Scientist: The target is adenosylmethionine decarboxylase from an unclassified Mesorhizobium: MDARVTDQPQAVQAQPFAPGLHLLVDFWECRGLRDAEGIERTLREAAAACGATVLGVILHNFGEGAGITGVALLAESHISIHTWPETGYAALDLFMCGRCDPRGALPVLEAWFSPGRTRITEHRRG

The starting minibinder is: QKYEFRFEPVNENTYEGLLVDKKTGEWALLVLKKSEAKMLGIKSEEEARRRAEEILLFVMENQ

Computed backbone of the complex, before any changes:
């Protein structure tokens, strides 16, 4: 396999036939980690930025002062989040198949959560 | 009654279901646009309300 075929996912490259890309996202020093409305809105905007279709959003909170666990169900798979407001940390899991690139969600998420430090781990599936 | 359930259109295009445990403040929220409900085969506001209550109860009871 030559390098042009196997190693060149570029900014303009579409990969409509890739099985999927899975991102594990860690954000530290965030804001908005208790804001259910803001989180719901941001997950939808993040999905839209990737061209994904939202089927619904569920959020859950374990009680006053606790973080939020949320899932945006997509036709193309999902975005999930869990927040720890007490430490300023958020963990996100983005999986999108086919024509969607979950990396497109990162600017939207970063703009709203305003993390001071980030870590992104990518896994191609298939 | 342990939980308070509320379900209402937030605006012309969006349903919101909220279930709250009155003692602990634990809650679960479903936000569903009417177009999303249609894609899921939900055919009326009454059905959306019933489905939302069932889903949110399951989430709260299985954490």

Colleague: All structures and binding changes here are computed predictions, not measurements.

Scientist: The first design changes the binder's E to H at position 26 and M to Y at 39. E26 hydrogen-bonds to target H60 and touches F62; M39 rests against target T53 and L55.

Colleague: It ranks lower than the start. H26 bonds to the target's F62 backbone instead of H60, and Y39 keeps only L55. Either loss could matter.

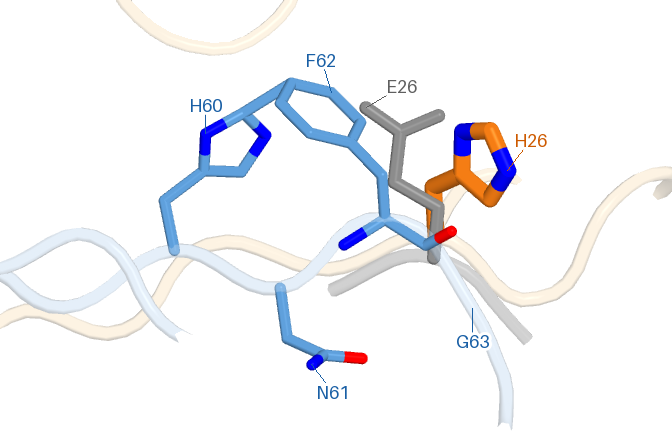
E to H at position 26, with the old side chain gray, the new orange, and target residues including H60 and F62 blue. Only one of the repeated predictions is pictured each time, with dashes for its possible hydrogen bonds; the text goes by what most predictions agree on, which may be fewer bonds.

Scientist: What about E to L at position 26 and Q to W at 63? Both originals touch target H60 and F62.

Colleague: Predicted binding weakens. L26 meets target F62 and G63, and W63 meets H60 and T69. Leucine's side chain cannot hydrogen-bond to H60, which may contribute.

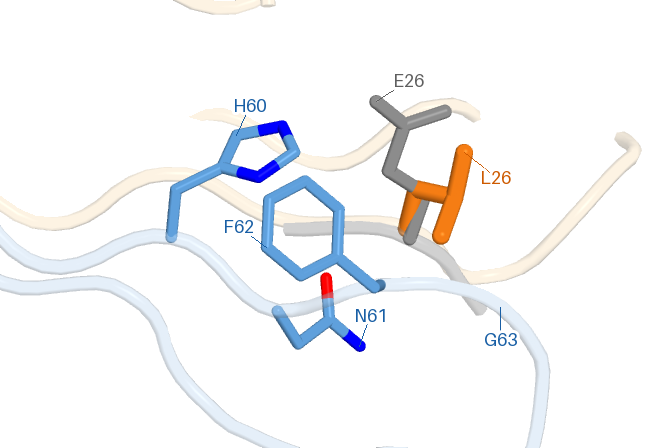
E to L at position 26, near target H60, F62 and G63.

Scientist: Next come E to R at position 36, M to L at 39 and V to L at 59. E36 forms a salt bridge with target R44, M39 touches target T53 and L55, and V59 touches target H60.

Colleague: That comes out far behind in the prediction, with no reliable binding arrangement. Reversing the charge beside R44 is a plausible cause, though not isolated.

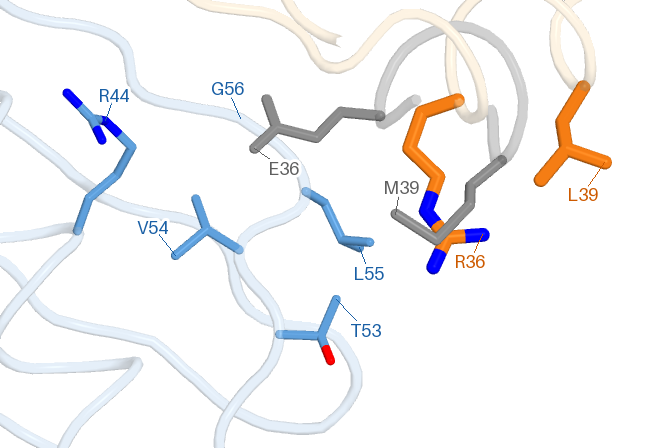
E to R at position 36 and M to L at 39, near target R44, T53 and L55.

Scientist: And L to R at position 29 with K to I at 33? L29 pairs backbones with target L59 and leans against it; K33 lies against target R44.

Colleague: The modelled interaction gets weaker. I33 still touches R44, while R29 keeps the backbone bond but loses the packing, possibly the costly part.

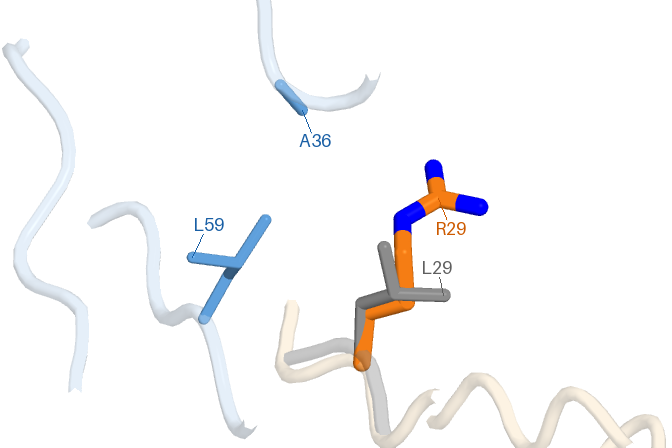
L to R at position 29, near target A36 and L59.

Scientist: Take E to R at position 26, L to T at 32 and K to R at 33. E26 bonds to target H60, L32 grazes target R44, L55 and G56, and K33 meets R44.

Colleague: It ranks far lower, and its placement is uncertain. Two arginines and a more polar strand arrive together, so the cause is unclear.

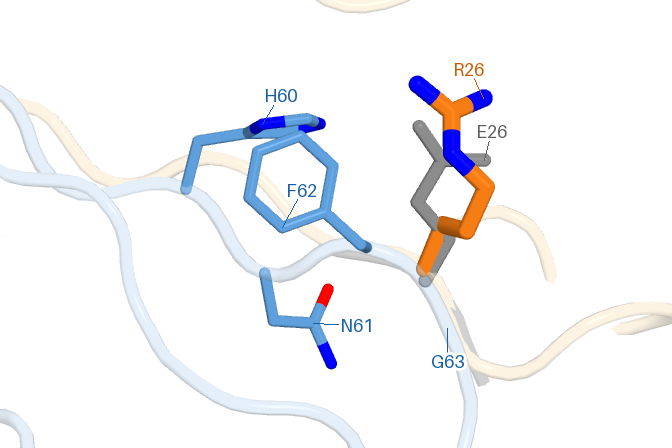
E to R at position 26, near target H60 and F62.

Scientist: Suppose K to R at position 33, beside target R44, comes with I to T at 55, which skims target I58?

Colleague: Predicted affinity is essentially unchanged, so the start remains the incumbent. R33 still puts positive charge beside R44, and T55 still only skims I58.

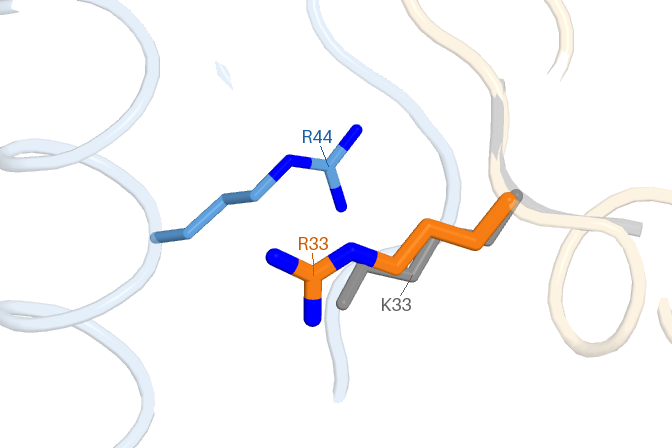
K to R at position 33, beside target R44.

Scientist: How about A to W at position 28 and L to K at 29? A28 hardly reaches target L59 and H60; L29 pairs with and packs against L59.

Colleague: This is predicted to bind more tightly and becomes the incumbent. W28 lies against target H60 and hydrogen-bonds to it, while K29 preserves both L59 contacts. Binder Q63 also gains a bond to H60 but leaves target F62, and binder V59 leaves H60. The large indole probably fills unused space, although neither substitution is tested alone.

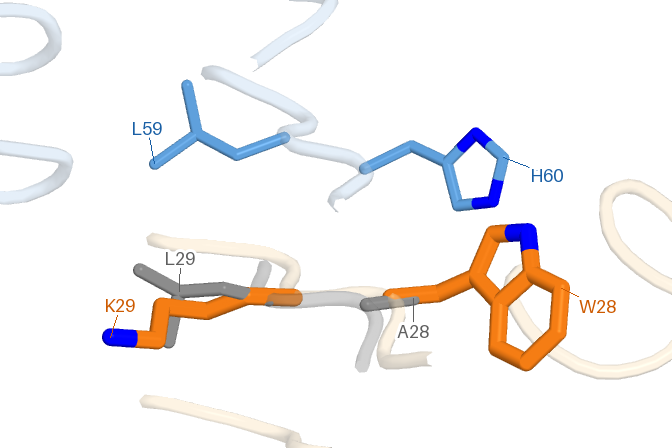
L to K at position 29 and A to W at 28, near target L59 and H60.

Scientist: From there, what of L to F at position 32 and K to R at 33? L32 brushes target R44, L55 and G56; K33 touches R44.

Colleague: The pair is expected to reduce affinity. The contacts stay alike and don't explain why. R33 appeared in a neutral design, so suspicion leans toward the bulkier F32.

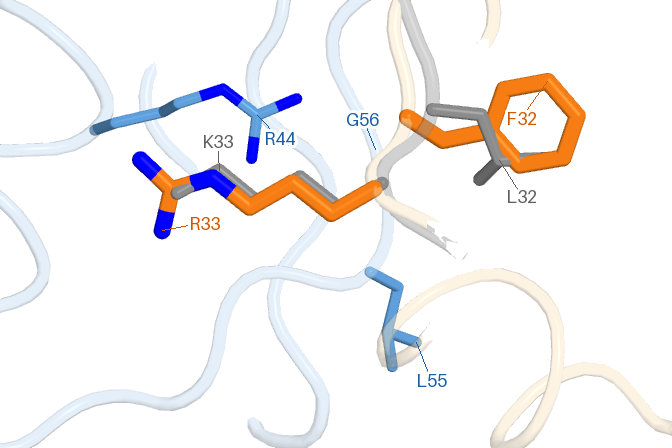
L to F at position 32 and K to R at 33, near target R44, L55 and G56.

Scientist: And those same two substitutions plus S to E at position 35, which has no lasting target contact?

Colleague: That also ranks below the incumbent. E35 finds no partner, and R33 stays near target R44 without packing against it. F32 remains a suspect.

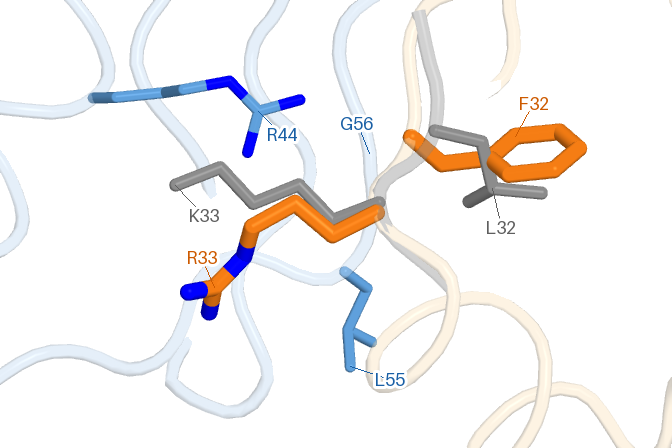
L to F at position 32 and K to R at 33, with target R44, L55 and G56.

Scientist: Next are W to V at position 27 and L to I at the peripheral position 32. W27 touches target A36, L59, H60, N61 and I68, and pairs backbones with N61.

Colleague: Predicted binding is much weaker. I32 stays peripheral, V27 scarcely reaches the target, and binder W28 and Q63 lose their bonds to target H60. Valine is probably too small here.

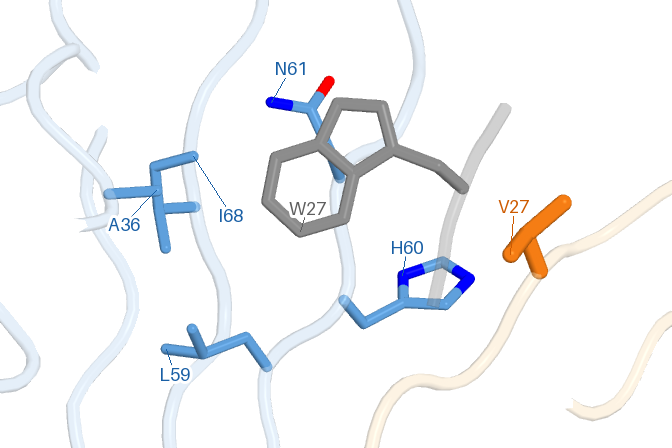
W to V at position 27, near target A36, L59, N61 and I68.

Scientist: What about E to Q at position 26, which contacts target H60 and F62, and K to A at 29, which lies against target L59?

Colleague: It comes out behind in the prediction. Q26 keeps its contacts, but A29 retains only the backbone bond, and binder Q63 loses its H60 bond. Position 29 may need enough side chain to reach L59.

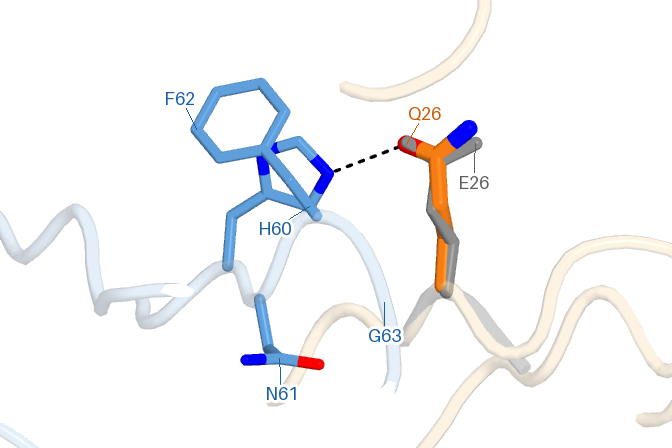
E to Q at position 26, near target H60 and F62.

Scientist: Now pair E to Q at position 26 with V to A at 31. V31 touches target E40, and its backbone bonds to target R44 and V57.

Colleague: The modelled interaction weakens. Both positions keep their partners, so the contacts offer no explanation. Alanine's lower preference for strands might matter.

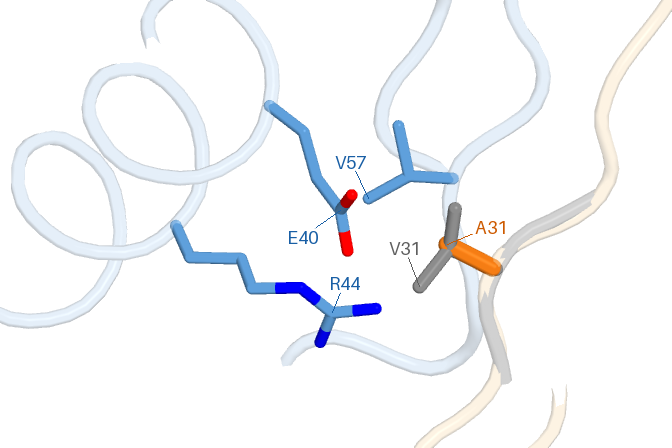
V to A at position 31, near target E40, R44 and V57.

Scientist: Consider W to F at position 27, V to L at 31 and L to V at 32. W27 spans target A36, L59, H60, N61 and I68; V31 meets target E40, R44 and V57; L32 makes only glancing contact.

Colleague: It ranks far lower. L31 and V32 keep those contacts, but F27 holds only N61. Binder K29 loses its packing with target L59, and binder Q63 its H60 bond. The losses may add up, but none can be singled out.

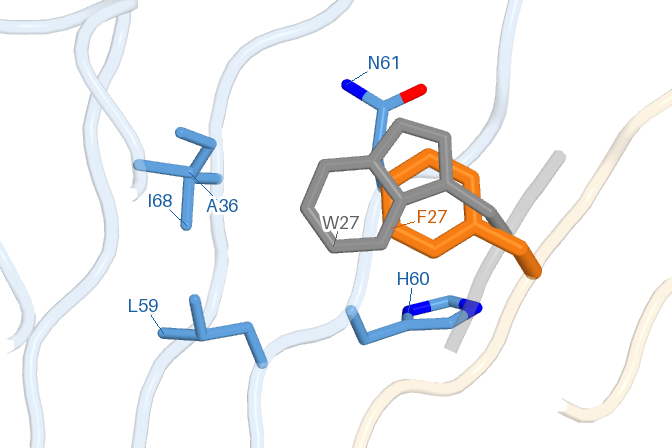
W to F at position 27, near target A36, L59, N61 and I68.

Scientist: And E to S at position 26, K to Y at 29 and M to K at 39? The originals contact target H60 and F62, L59, and T53 and L55, respectively.

Colleague: Expected affinity drops sharply, and no dependable complex emerges. Disturbing three separate contact points may be too much.

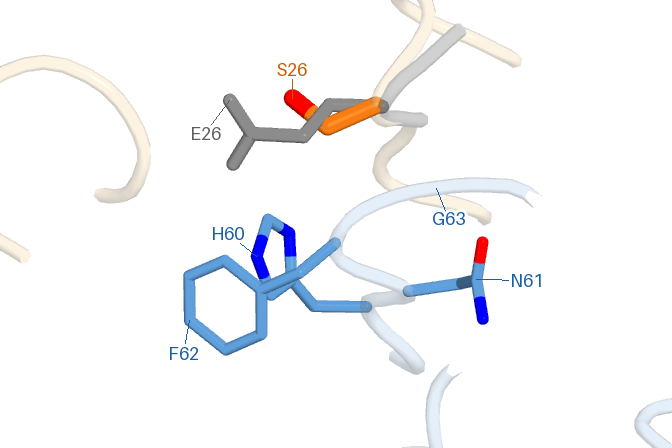
E to S at position 26, near target H60 and F62.

Scientist: What happens with K to R at position 33, S to E at 35 and R to Y at 51? Only K33 steadily touches the target, at R44.

Colleague: This comes out ahead in the prediction, and all three carry forward. R33 still meets R44, E35 and Y51 have no stable target partners, and binder I55 now settles against target I58. The effect may be indirect, perhaps through helix positioning. The earlier design with R33 and E35 also had F32, so Y51's role isn't isolated.

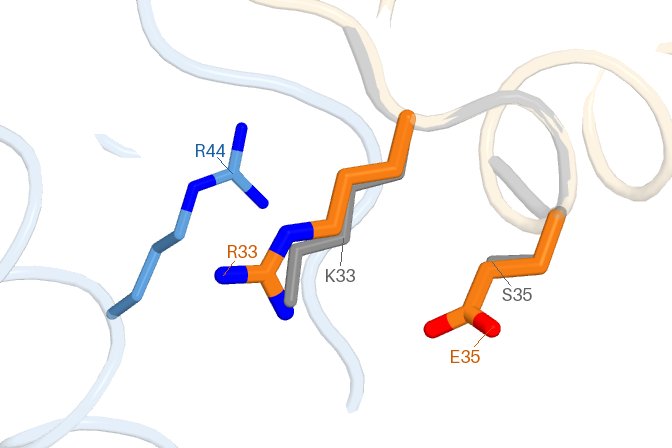
K to R at position 33 and S to E at 35, with target R44.

Scientist: Then W to L at positions 27 and 28, with L to V at 56? W27 covers target A36, L59, N61 and I68, W28 bonds to target H60, and L56 grazes target I58.

Colleague: It is predicted to bind far more weakly, with no trustworthy placement. Removing both aromatic rings is the likeliest reason.

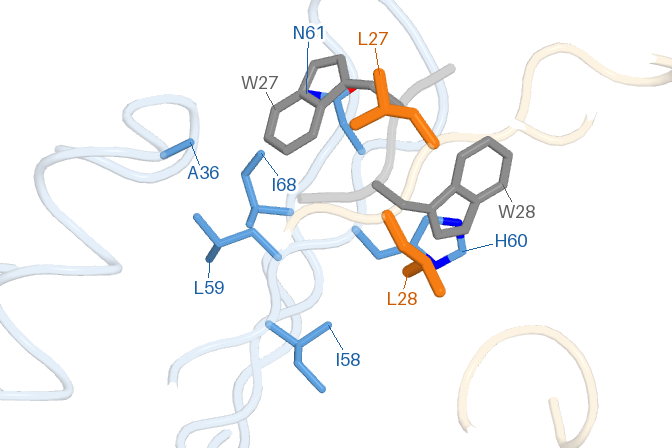
W to L at positions 27 and 28, near target L59, H60, N61 and I68.

Scientist: How about W to Y at position 27, R to L at 33 and L to Q at 40? W27 covers that same patch, R33 touches target R44, and L40 touches target L55.

Colleague: It ranks about level, and the incumbent stays. Y27 holds only target N61, and binder W28 loses its H60 bond. However, L33 removes a like charge beside R44, and Q40 bonds to the L55 backbone. Those gains may offset the losses, or tyrosine may simply be tolerated.

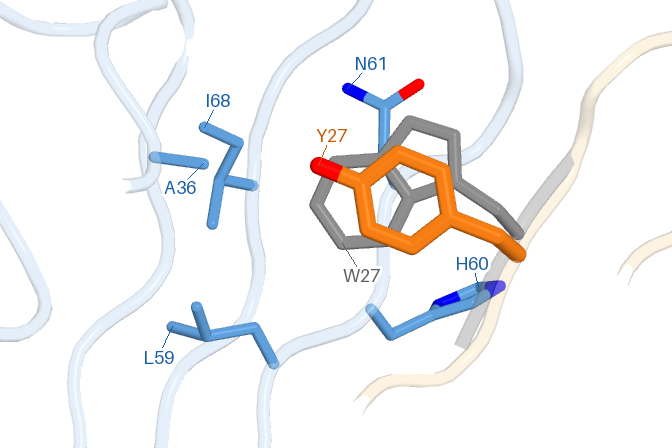
W to Y at position 27, near target A36, L59, N61 and I68.

Scientist: And V to P at position 31, R to K at 33 and E to K at 36? V31 pairs backbones with target V57, R33 touches target R44, and E36 forms the salt bridge with it.

Colleague: The modelled interaction gets much weaker, leaving the binder without a clear placement. Proline lacks the backbone NH used in strand pairing, and K36 could repel R44; either might be responsible.

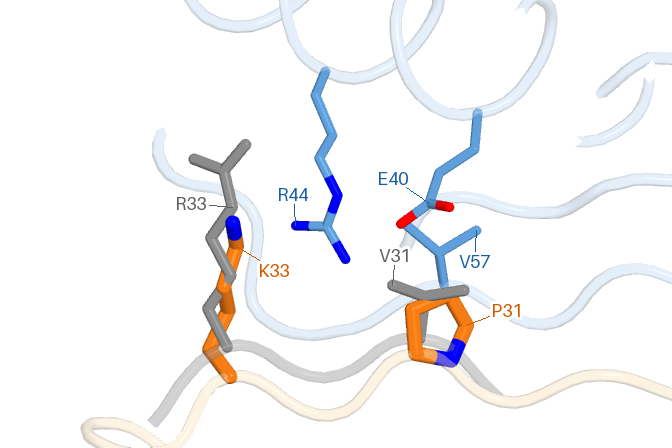
V to P at position 31 and R to K at 33, near target E40, R44 and V57.

Scientist: Which design is best overall?

Colleague: The one carrying A to W at position 28, L to K at 29, K to R at 33, S to E at 35 and R to Y at 51. It ranks far above the start, with a confidently predicted interface: QKYEFRFEPVNENTYEGLLVDKKTGEWWKLVLRKEEAKMLGIKSEEEARRYAEEILLFVMENQ

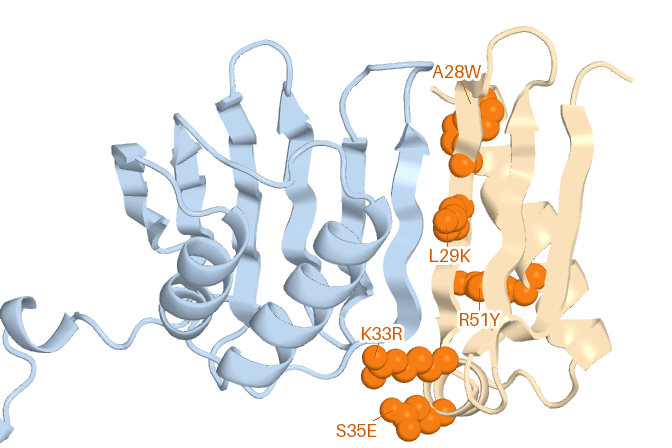
The final complex, with the target pale blue, the binder pale orange and side chains that differ from the start as orange spheres.

Scientist: So what does this target want from a binder?

Colleague: The predictions favor a strand whose positions 27, 29 and 31 pair backbones with target N61, L59 and V57. Along it, they prefer glutamate at 26 and tryptophan at 28 to engage target H60, a side chain at 29 that packs against L59, and valine at 31. Tryptophan at 27 gives the broadest contact, though tyrosine holds level in one combination. On the binder's first helix, they favor glutamate at 36 facing target R44 and methionine at 39 against target T53 and L55.

They disfavor valine, leucine or phenylalanine at 27, proline at 31, phenylalanine at 32 and positive charge at 36. Each preference is an inference from substitutions made in combination.